# Designing a Nanobody Against an FeS Cluster Biogenesis Domain

How does a binder grip a surface that mixes oily side chains, acidic groups and exposed backbone? Covering the oily parts means displacing water, and any polar group buried along the way needs a new partner. We study this problem on an FeS cluster biogenesis domain-containing protein, at a site built from strands, loops and a short helical stretch. All structures and outcomes here come from computer prediction, and none is a laboratory measurement.

The target: MNIRITDEAKAAIHRLEREDKKVIRIRGTMTNSCSIFVDVDLIWDTYNADDVVYEDEHLIVQMDSFTKDYTGDTLKLDYKTTGFSITTPSETLVYGLSIKK

The starting nanobody: QVQLVESGGGLVQPGGSLRLSCAASGSTLIPVGRGWYRQAPGKQRELVAHIFLSGMTIYADSVKGRFTISRDNAKNTVYLQMNSLKPEDTAVYYCNELQRDFRGPPGGSGKYYDSWGQGTQVTVSS

Folding the sequences together gives this model.
Amino acid sequence: MNIRITDEAKAAIHRLEREDKKVIRIRGTMTNSCSIFVDVDLIWDTYNADDVVYEDEHLIVQMDSFTKDYTGDTLKLDYKTTGFSITTPSETLVYGLSIKK
Amino acid sequence: QVQLVESGGGLVQPGGSLRLSCAASGSTLIPVGRGWYRQAPGKQRELVAHIFLSGMTIYADSVKGRFTISRDNAKNTVYLQMNSLKPEDTAVYYCNELQRDFRGPPGGSGKYYDSWGQGTQVTVSS
Repeated sequence: MNIRITDEAKAAIHRLEREDKKVIRIRGTMTNSCSIFVDVDLIWDTYNADDVVYEDEHLIVQMDSFTKDYTGDTLKLDYKTTGFSITTPSETLVYGLSIKK
Repeated sequence: QVQLVESGGGLVQPGGSLRLSCAASGSTLIPVGRGWYRQAPGKQRELVAHIFLSGMTIYADSVKGRFTISRDNAKNTVYLQMNSLKPEDTAVYYCNELQRDFRGPPGGSGKYYDSWGQGTQVTVSS
């Protein structure tokens, strides 16, 4: 898994009033109404060593096996005026996110 | 608007094979995923197989190991290879394409729009 977290995204995460070392999850959820699709969001999470895809002094980002299969091996987590966005080389998966509880 | 055209259905004996094709045309959007659903008389439409843009595939348990979904991006076509066919596979098979639209309010994965083909009959007769 190759994940890039932009300086803008790191700065936005660091401005949030929480513990110094933050753990977030990029979560893919399969949903089914008329046809299947995968919804992607960001959530606060507890540490799970098996799911770590990125770690530095202040941040851990986690993804499960299903979400990694769905996104492919290359992701970018960015922050824009509308909120967080997650992209692959071929598409935007989600934009305008906040980190959910 | 995308147009989906299924082909390759027909009558086959149990244990036989068929290959369904779904060609897409008329769309400039990149599809999020494409798949096959089926509906037998008196039953609800059910997922058979789906392939996402990343190449990830999923299958209904009833067809796993017997059916294979694949795609040819150059032809904008998705295939369903159906092997070891059984009478219970008899149904109308529909191609589905999911497209994403981010023109709405920010937040989440955007809106999804379904497109469906007209269907192709598969009959497995003992």

Residues are numbered sequentially along each chain, without an antibody numbering scheme. Mutations always belong to the binder. Each trial is compared with the parent sequence, the best design so far.

## Trial 1

We begin with p.Ile30Thr/p.Ser54Gly/p.Pro105Leu. Ser54 in CDR2 hydrogen-bonds to the backbone of target Asp69 and Tyr70. Pro105 in CDR3 grazes target Tyr95, and Ile30 in CDR1 has no stable contact.

Once these mutations are made, the predicted interaction is severely undermined, and we keep the parent sequence. No reliable pose emerges. Losing the serine hydroxyl is a plausible cause, although its effect is not isolated.

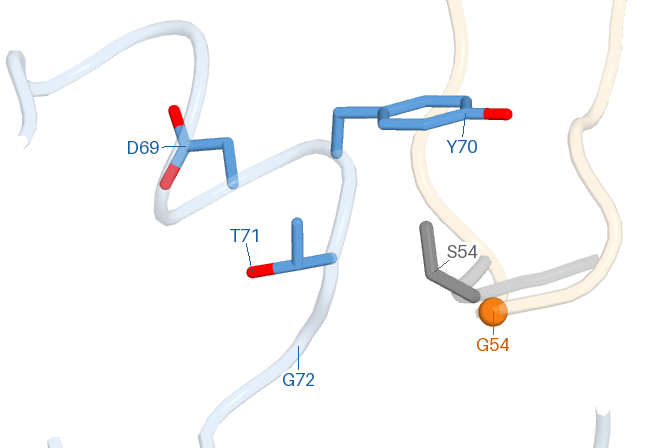
The p.Ser54Gly mutation overlaid on the parent's pose near target Asp69 and Tyr70, with the old side chain gray, the new residue orange and the target blue. Throughout, dashed lines are the polar contacts of just the one model drawn; only those that persist from model to model count as bonds in the text.

## Trial 2

Both p.Arg100Gln/p.Gly104Asp lie in CDR3. Arg100 forms a salt bridge with target Glu91 and hydrogen-bonds to target Tyr70 and the Thr92 backbone. The Gly104 backbone bonds to target Tyr95.

This is likely a far poorer binder than the parent sequence, and its placement is uncertain. Removing a positive charge while adding a negative one probably suits this acidic site badly.

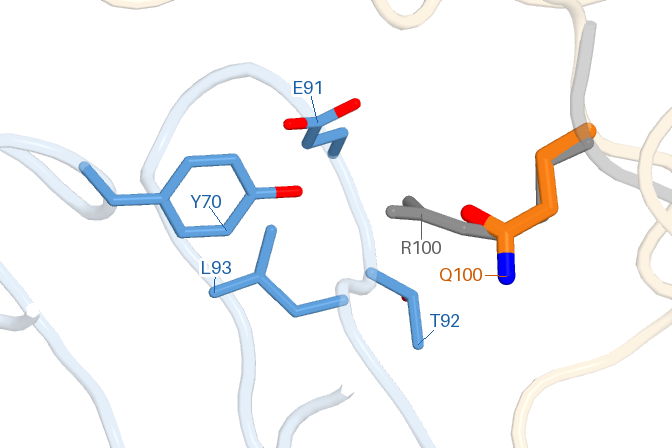
The p.Arg100Gln mutation beside target Tyr70, Glu91 and Thr92.

## Trial 3

In p.Leu98Gly/p.Phe102Pro, Leu98 rests against target Phe37, while Phe102 covers target Thr92 and Tyr95 and bonds to the latter through its backbone.

The predicted effect on binding is negative. With no trustworthy complex to inspect, we can only infer that lost hydrophobic surface, or proline's missing backbone NH, is responsible.

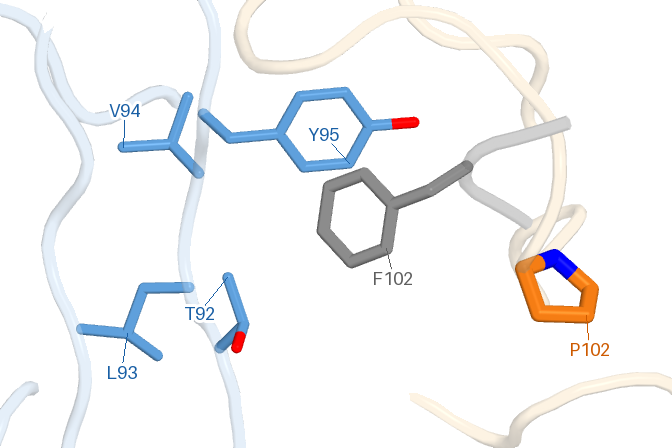
The p.Phe102Pro mutation near target Thr92 and Tyr95.

## Trial 4

Next comes p.Ile30Arg/p.Tyr112Arg. Ile30 has no lasting partner, whereas Tyr112 in CDR3 lies against target Phe37 and hydrogen-bonds to the target's Val38 backbone.

With both arginines present, the modelled interaction is greatly weakened, and no dependable pose is found. The broad guanidinium group may fit poorly at 112, but position 30 could equally be at fault.

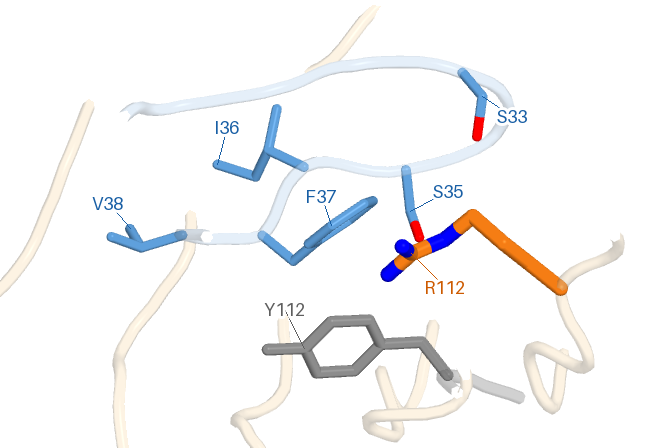
The p.Tyr112Arg mutation overlaid on the parent's pose near target Phe37 and Val38.

## Trial 5

Consider p.Phe52Leu/p.Arg100Tyr. Phe52 in CDR2 contacts target Val38 and Tyr70, and Arg100 pairs with target Glu91.

We expect a much poorer binder, and the model cannot settle on a placement. Tyrosine cannot form the salt bridge and leucine offers less surface than phenylalanine, so either loss might matter.

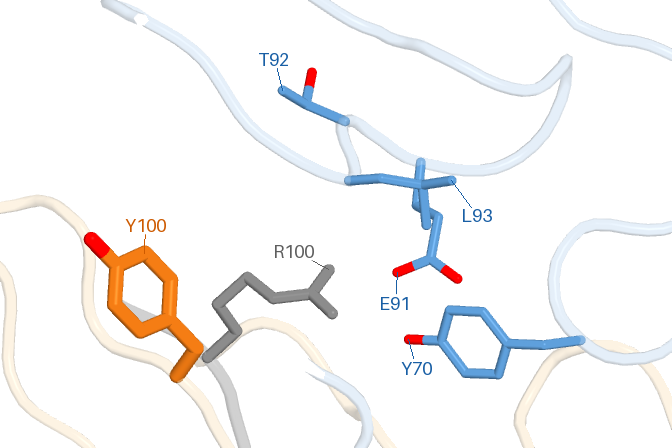
The p.Arg100Tyr mutation overlaid on the parent's pose near target Tyr70 and Glu91.

## Trial 6

The pair p.Asn96Gln/p.Asp114Gly alters both ends of CDR3. Asn96 brushes target Ser35, and Asp114 hydrogen-bonds to it.

The computed effect on binding is unfavorable, with no convincing pose. Glycine removes the hydrogen-bonding carboxylate and may also loosen the base of the loop.

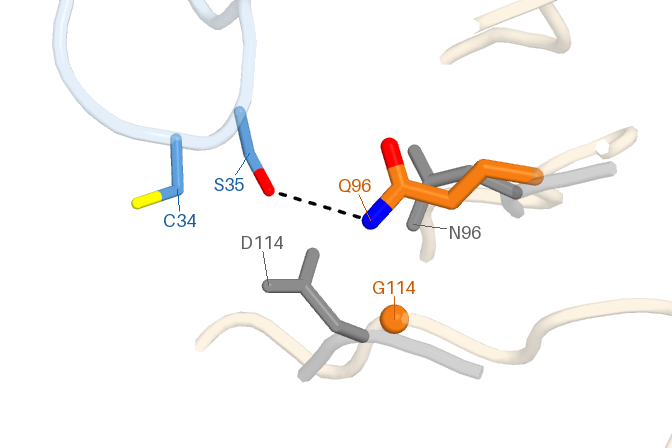
The p.Asn96Gln/p.Asp114Gly mutations beside target Cys34 and Ser35.

## Trial 7

In p.Ser54Ile/p.Ile58Ala, Ser54 bonds to the backbone of the target's helical stretch, and Ile58 leans on target Ile36.

After these mutations, the predicted interaction is much weaker and the pose unresolved. Like glycine, isoleucine lacks a hydroxyl, which suggests a role for that group, although alanine also gives up hydrophobic surface.

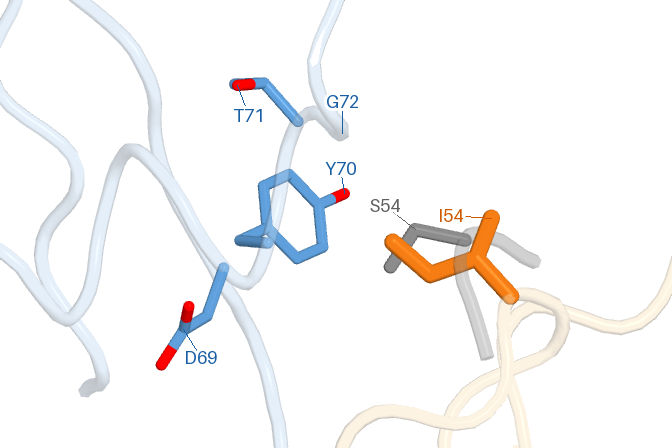
The p.Ser54Ile mutation near target Asp69 and Tyr70.

## Trial 8

We turn to p.Met56Leu/p.Pro106Ser. Met56 in CDR2 lies across target Phe66, Asp69 and Tyr70, and Pro106 sits against target Tyr95.

The variant likely binds far less well, and no credible complex forms. Leucine may lack the reach, or serine may relax a loop shape that proline holds.

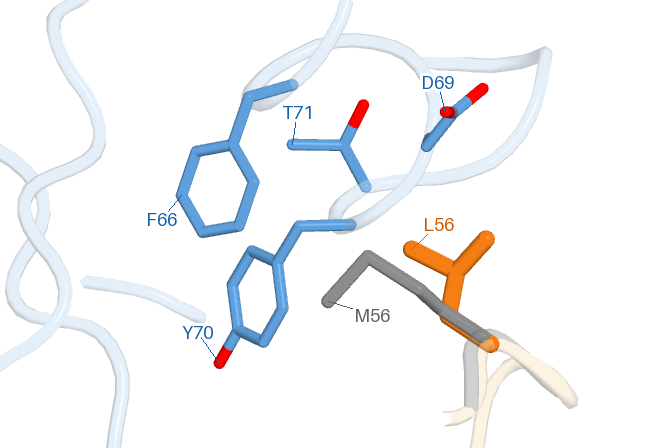
The p.Met56Leu mutation overlaid on the parent's pose near target Phe66, Asp69 and Tyr70.

## Trial 9

Both p.Leu53Arg/p.Met56Tyr lie in CDR2. Leu53 touches target Glu91, and Met56 covers the target's helical stretch.

The predicted effect on binding is positive, and this becomes the parent sequence. Arg53 forms a salt bridge with target Glu91 and hydrogen-bonds to the target's Ser90 backbone. Tyr56 retains methionine's partners, while Gly104 loses its bond to target Tyr95. Giving a carboxylate a charged neighbor is a likely benefit, though the tyrosine ring may contribute too.

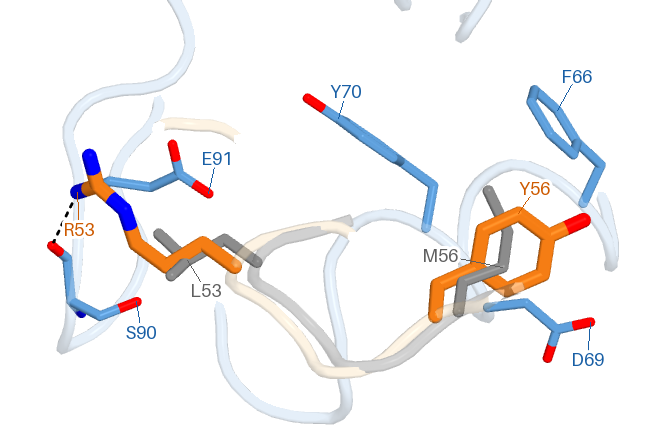
The p.Leu53Arg/p.Met56Tyr mutations with target Phe66, Asp69, Tyr70, Ser90 and Glu91.

## Trial 10

In p.Gly107Leu/p.Gly108Ser, Gly107 shares a backbone hydrogen bond with target Tyr95, and Gly108 skims target Val94, Tyr95 and Leu97.

Once both glycines are replaced, the modelled interaction is badly undermined, so the parent sequence stays. The pose is uncertain. Side chains here may prevent CDR3 from closely approaching the target strand.

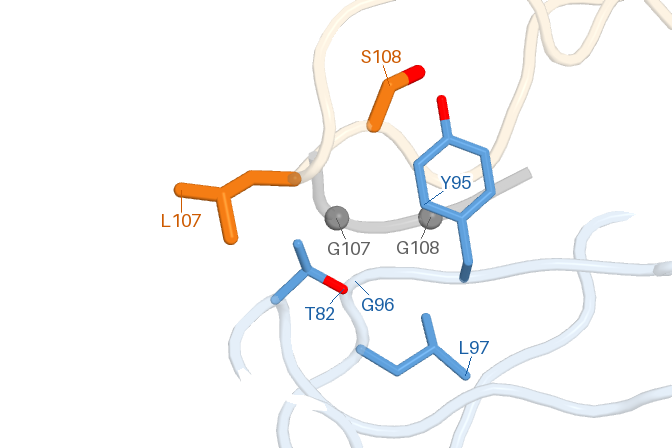
The p.Gly107Leu/p.Gly108Ser mutations near target Tyr95, Gly96 and Leu97.

## Trial 11

Now take p.Phe52Trp/p.Gly108Pro. Phe52 meets target Val38 and Tyr70, and Gly108 lightly contacts the strand around target Tyr95.

This is likely a far poorer binder, with no reliable placement. Tryptophan may be too bulky, or proline may restrict a backbone that needs glycine's freedom.

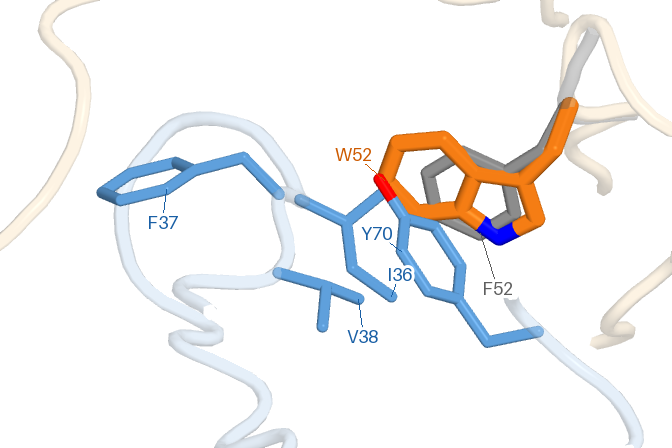
The p.Phe52Trp mutation overlaid on the parent's pose near target Val38 and Tyr70.

## Trial 12

In p.Val32Thr/p.Pro106Ser/p.Tyr112Lys, Val32 in CDR1 grazes target Glu91, Pro106 contacts target Tyr95, and Tyr112 meets target Phe37 and Val38.

The predicted effect on binding is strongly negative, and the complex is poorly defined. Serine at 106 also appeared in trial 8, making it a suspect, but it is not tested alone.

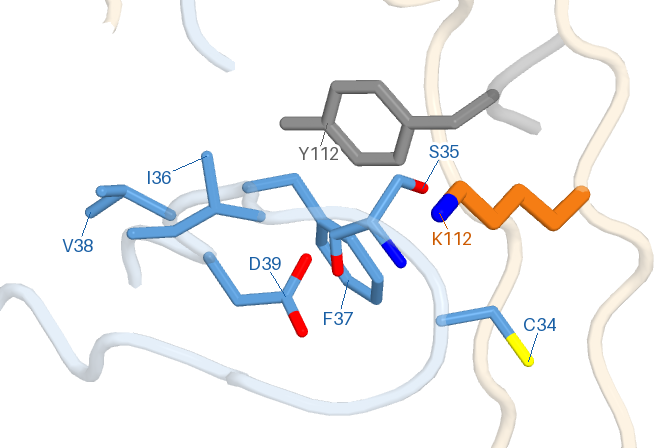
The p.Tyr112Lys mutation overlaid on the parent's pose near target Ser35, Phe37 and Val38.

## Trial 13

The set p.Leu98Val/p.Ser109Asn/p.Tyr112Lys lies within CDR3. Leu98 and Tyr112 both touch target Phe37, and Ser109 hydrogen-bonds to target Asp39 and the Val40 backbone.

With these mutations, the predicted interaction is strengthened, giving a new parent sequence. Val98 still touches target Phe37. Asn109 keeps the backbone bond and nestles against target Asp39, Val40 and Val94. Lys112 lies along target Phe37 and bonds to target Ser35 and the Ser33 backbone. Phe52 gains target Ile36 and Phe66, although Arg100 loses its salt bridge in this model.

Lysine may fit because its hydrocarbon stem covers a ring while its amine reaches a polar loop. Its presence in trial 12 as well reminds us that a mutation shares its outcome with its companions.

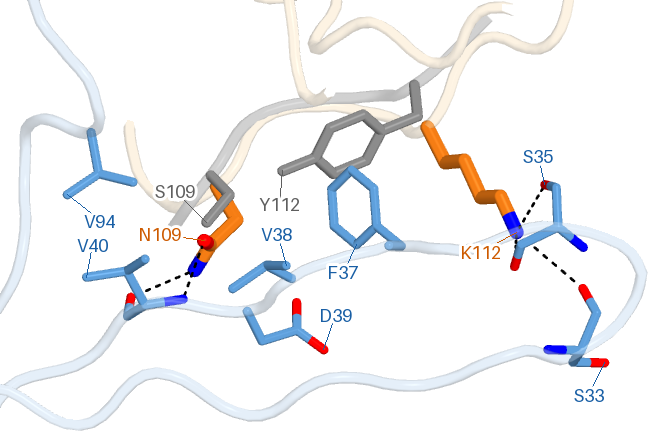
The p.Ser109Asn/p.Tyr112Lys mutations with target Ser33, Ser35, Phe37, Asp39, Val40 and Val94.

## Trial 14

In p.Tyr56Arg/p.Gly107Ser, Tyr56 now contacts target Phe66 and Asp69, and Gly107 only brushes target Tyr95 and Gly96.

The variant is likely a poorer binder and is set aside. Arg56 forms a salt bridge with target Asp69, and Ser107 bonds to the target's Gly96 backbone. However, binder positions 52 and 56 both lose target Phe66, and Arg100 loses its bond to target Tyr70. Exposed polar contacts may not repay the lost aromatic packing.

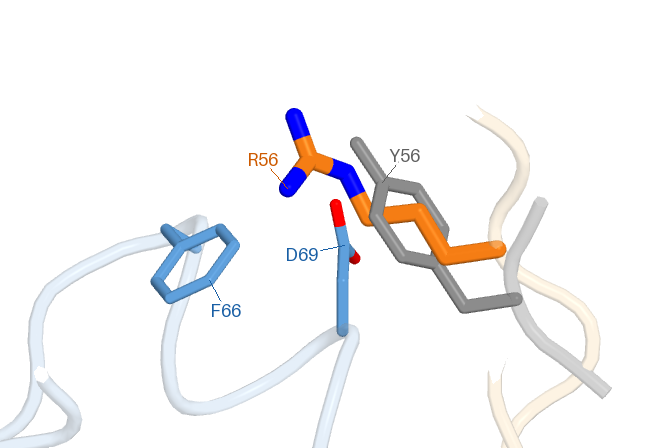
The p.Tyr56Arg mutation beside target Phe66 and Asp69.

## Trial 15

Next is p.Phe102Met/p.Asn109Ile. Phe102 lies on target Tyr95, and Asn109 hydrogen-bonds to the target's Val40 backbone.

The computed effect on binding is strongly negative. Met102 contacts target Val94 and Tyr95, while Ile109 touches target Phe37 and Asp39 without the backbone bond. An oily group beside a carboxylate may be costly, as may the lost ring, but the contacts hardly explain so large a drop.

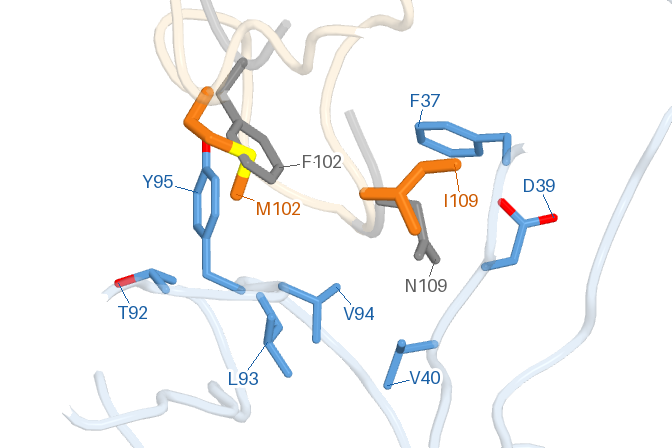
The p.Phe102Met/p.Asn109Ile mutations with target Phe37, Asp39, Val40, Val94 and Tyr95.

## Trial 16

In p.Phe52Val/p.Tyr56Val, Phe52 contacts target Ile36, Val38, Phe66 and Tyr70, and Tyr56 meets target Phe66 and Asp69.

Once both rings are removed, the predicted interaction is greatly weakened and no clear pose remains. Valine is hydrophobic but probably too short to cover this patch.

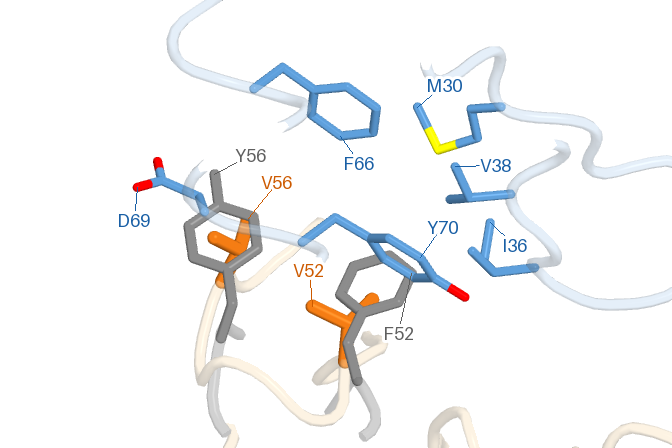
The p.Phe52Val/p.Tyr56Val mutations near target Ile36, Val38, Phe66 and Tyr70.

## Trial 17

Both p.Thr28Ile/p.Val32Thr lie in CDR1. Thr28 has no steady partner, and Val32 now touches target Phe37.

This is likely a better binder, and it becomes the parent sequence. Thr32 hydrogen-bonds to target Glu91, and Phe102 regains target Thr92. Threonine plausibly helps by adding a hydroxyl within valine's shape. Ile28 makes no stable contact, but an indirect contribution remains possible.

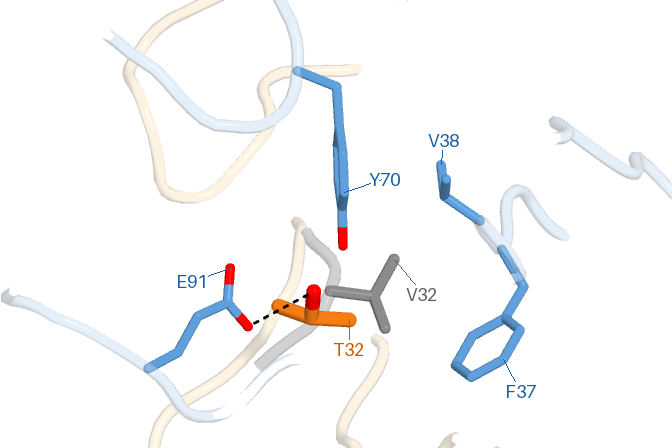
The p.Val32Thr mutation near target Phe37 and Glu91.

## Trial 18

Consider p.Tyr56Ser/p.Arg100Gly/p.Asn109Ser. Tyr56 covers target Phe66 and Asp69, and Asn109 bonds to target Val40. Arg100 again pairs with target Glu91, and also reaches target Phe37, Val38, Tyr70 and Leu93.

The predicted effect on binding is strongly negative, with no dependable pose, so the parent sequence stands. Serine at 109 was tolerated in the starting design, which points toward the lost arginine or tyrosine.

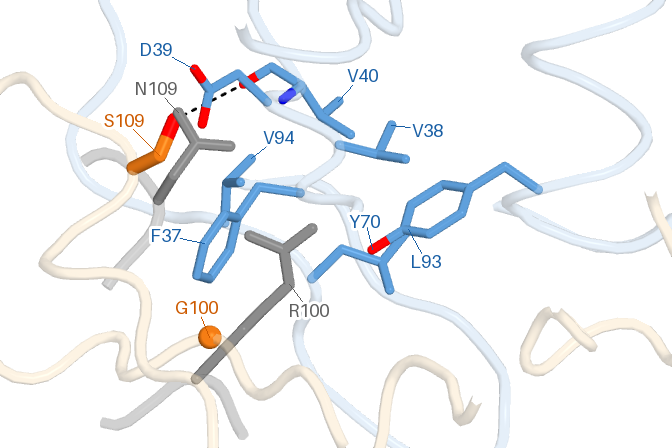
The p.Arg100Gly/p.Asn109Ser mutations near target Phe37, Val38, Val40, Tyr70 and Leu93.

## The resulting design

The best design combines the mutations of trials 9, 13 and 17. It is predicted to bind far better than the starting nanobody, and its interface is modelled with confidence.

Its sequence: QVQLVESGGGLVQPGGSLRLSCAASGSILIPTGRGWYRQAPGKQRELVAHIFRSGYTIYADSVKGRFTISRDNAKNTVYLQMNSLKPEDTAVYYCNEVQRDFRGPPGGNGKKYDSWGQGTQVTVSS

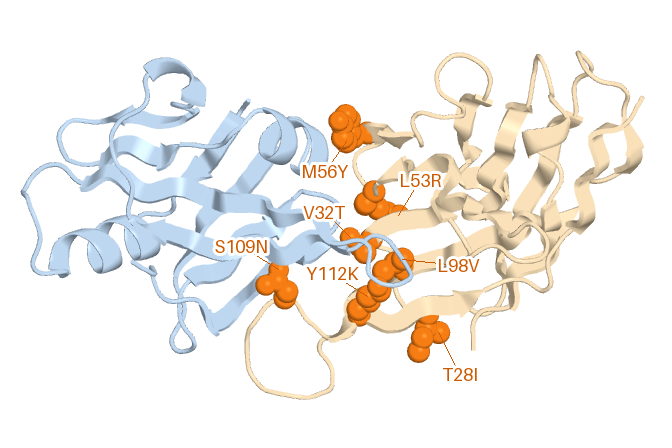
The final complex, with the target pale blue, the binder pale orange and the side chains that differ from the start as orange spheres.

## What the predictions favor

Because mutations came in groups, these preferences are inferences. Around target Glu91, the predictions favor positive charge and hydrogen-bond donors: binder Arg100, Arg53 and Thr32. Over target Ile36, Val38, Phe66 and Tyr70, they favor Phe52 and Tyr56, supported by Ile58, with the Ser54 hydroxyl bonding to the nearby target backbone.

Along the target's strands, they favor a hydrophobic residue at binder position 98 against target Phe37, Phe102 against target Tyr95, and a polar side chain at 109 for the target's Val40 backbone. Pro106, Gly107 and Gly108 appear to shape the loop for close backbone contact. Binder Tyr37, Lys112 and Asp114 engage target Ser35.

The predictions argue against replacing Arg100 or Ser54, resizing Phe52, disturbing the proline and glycines at 106 to 108, or trading aromatic packing for an exposed salt bridge.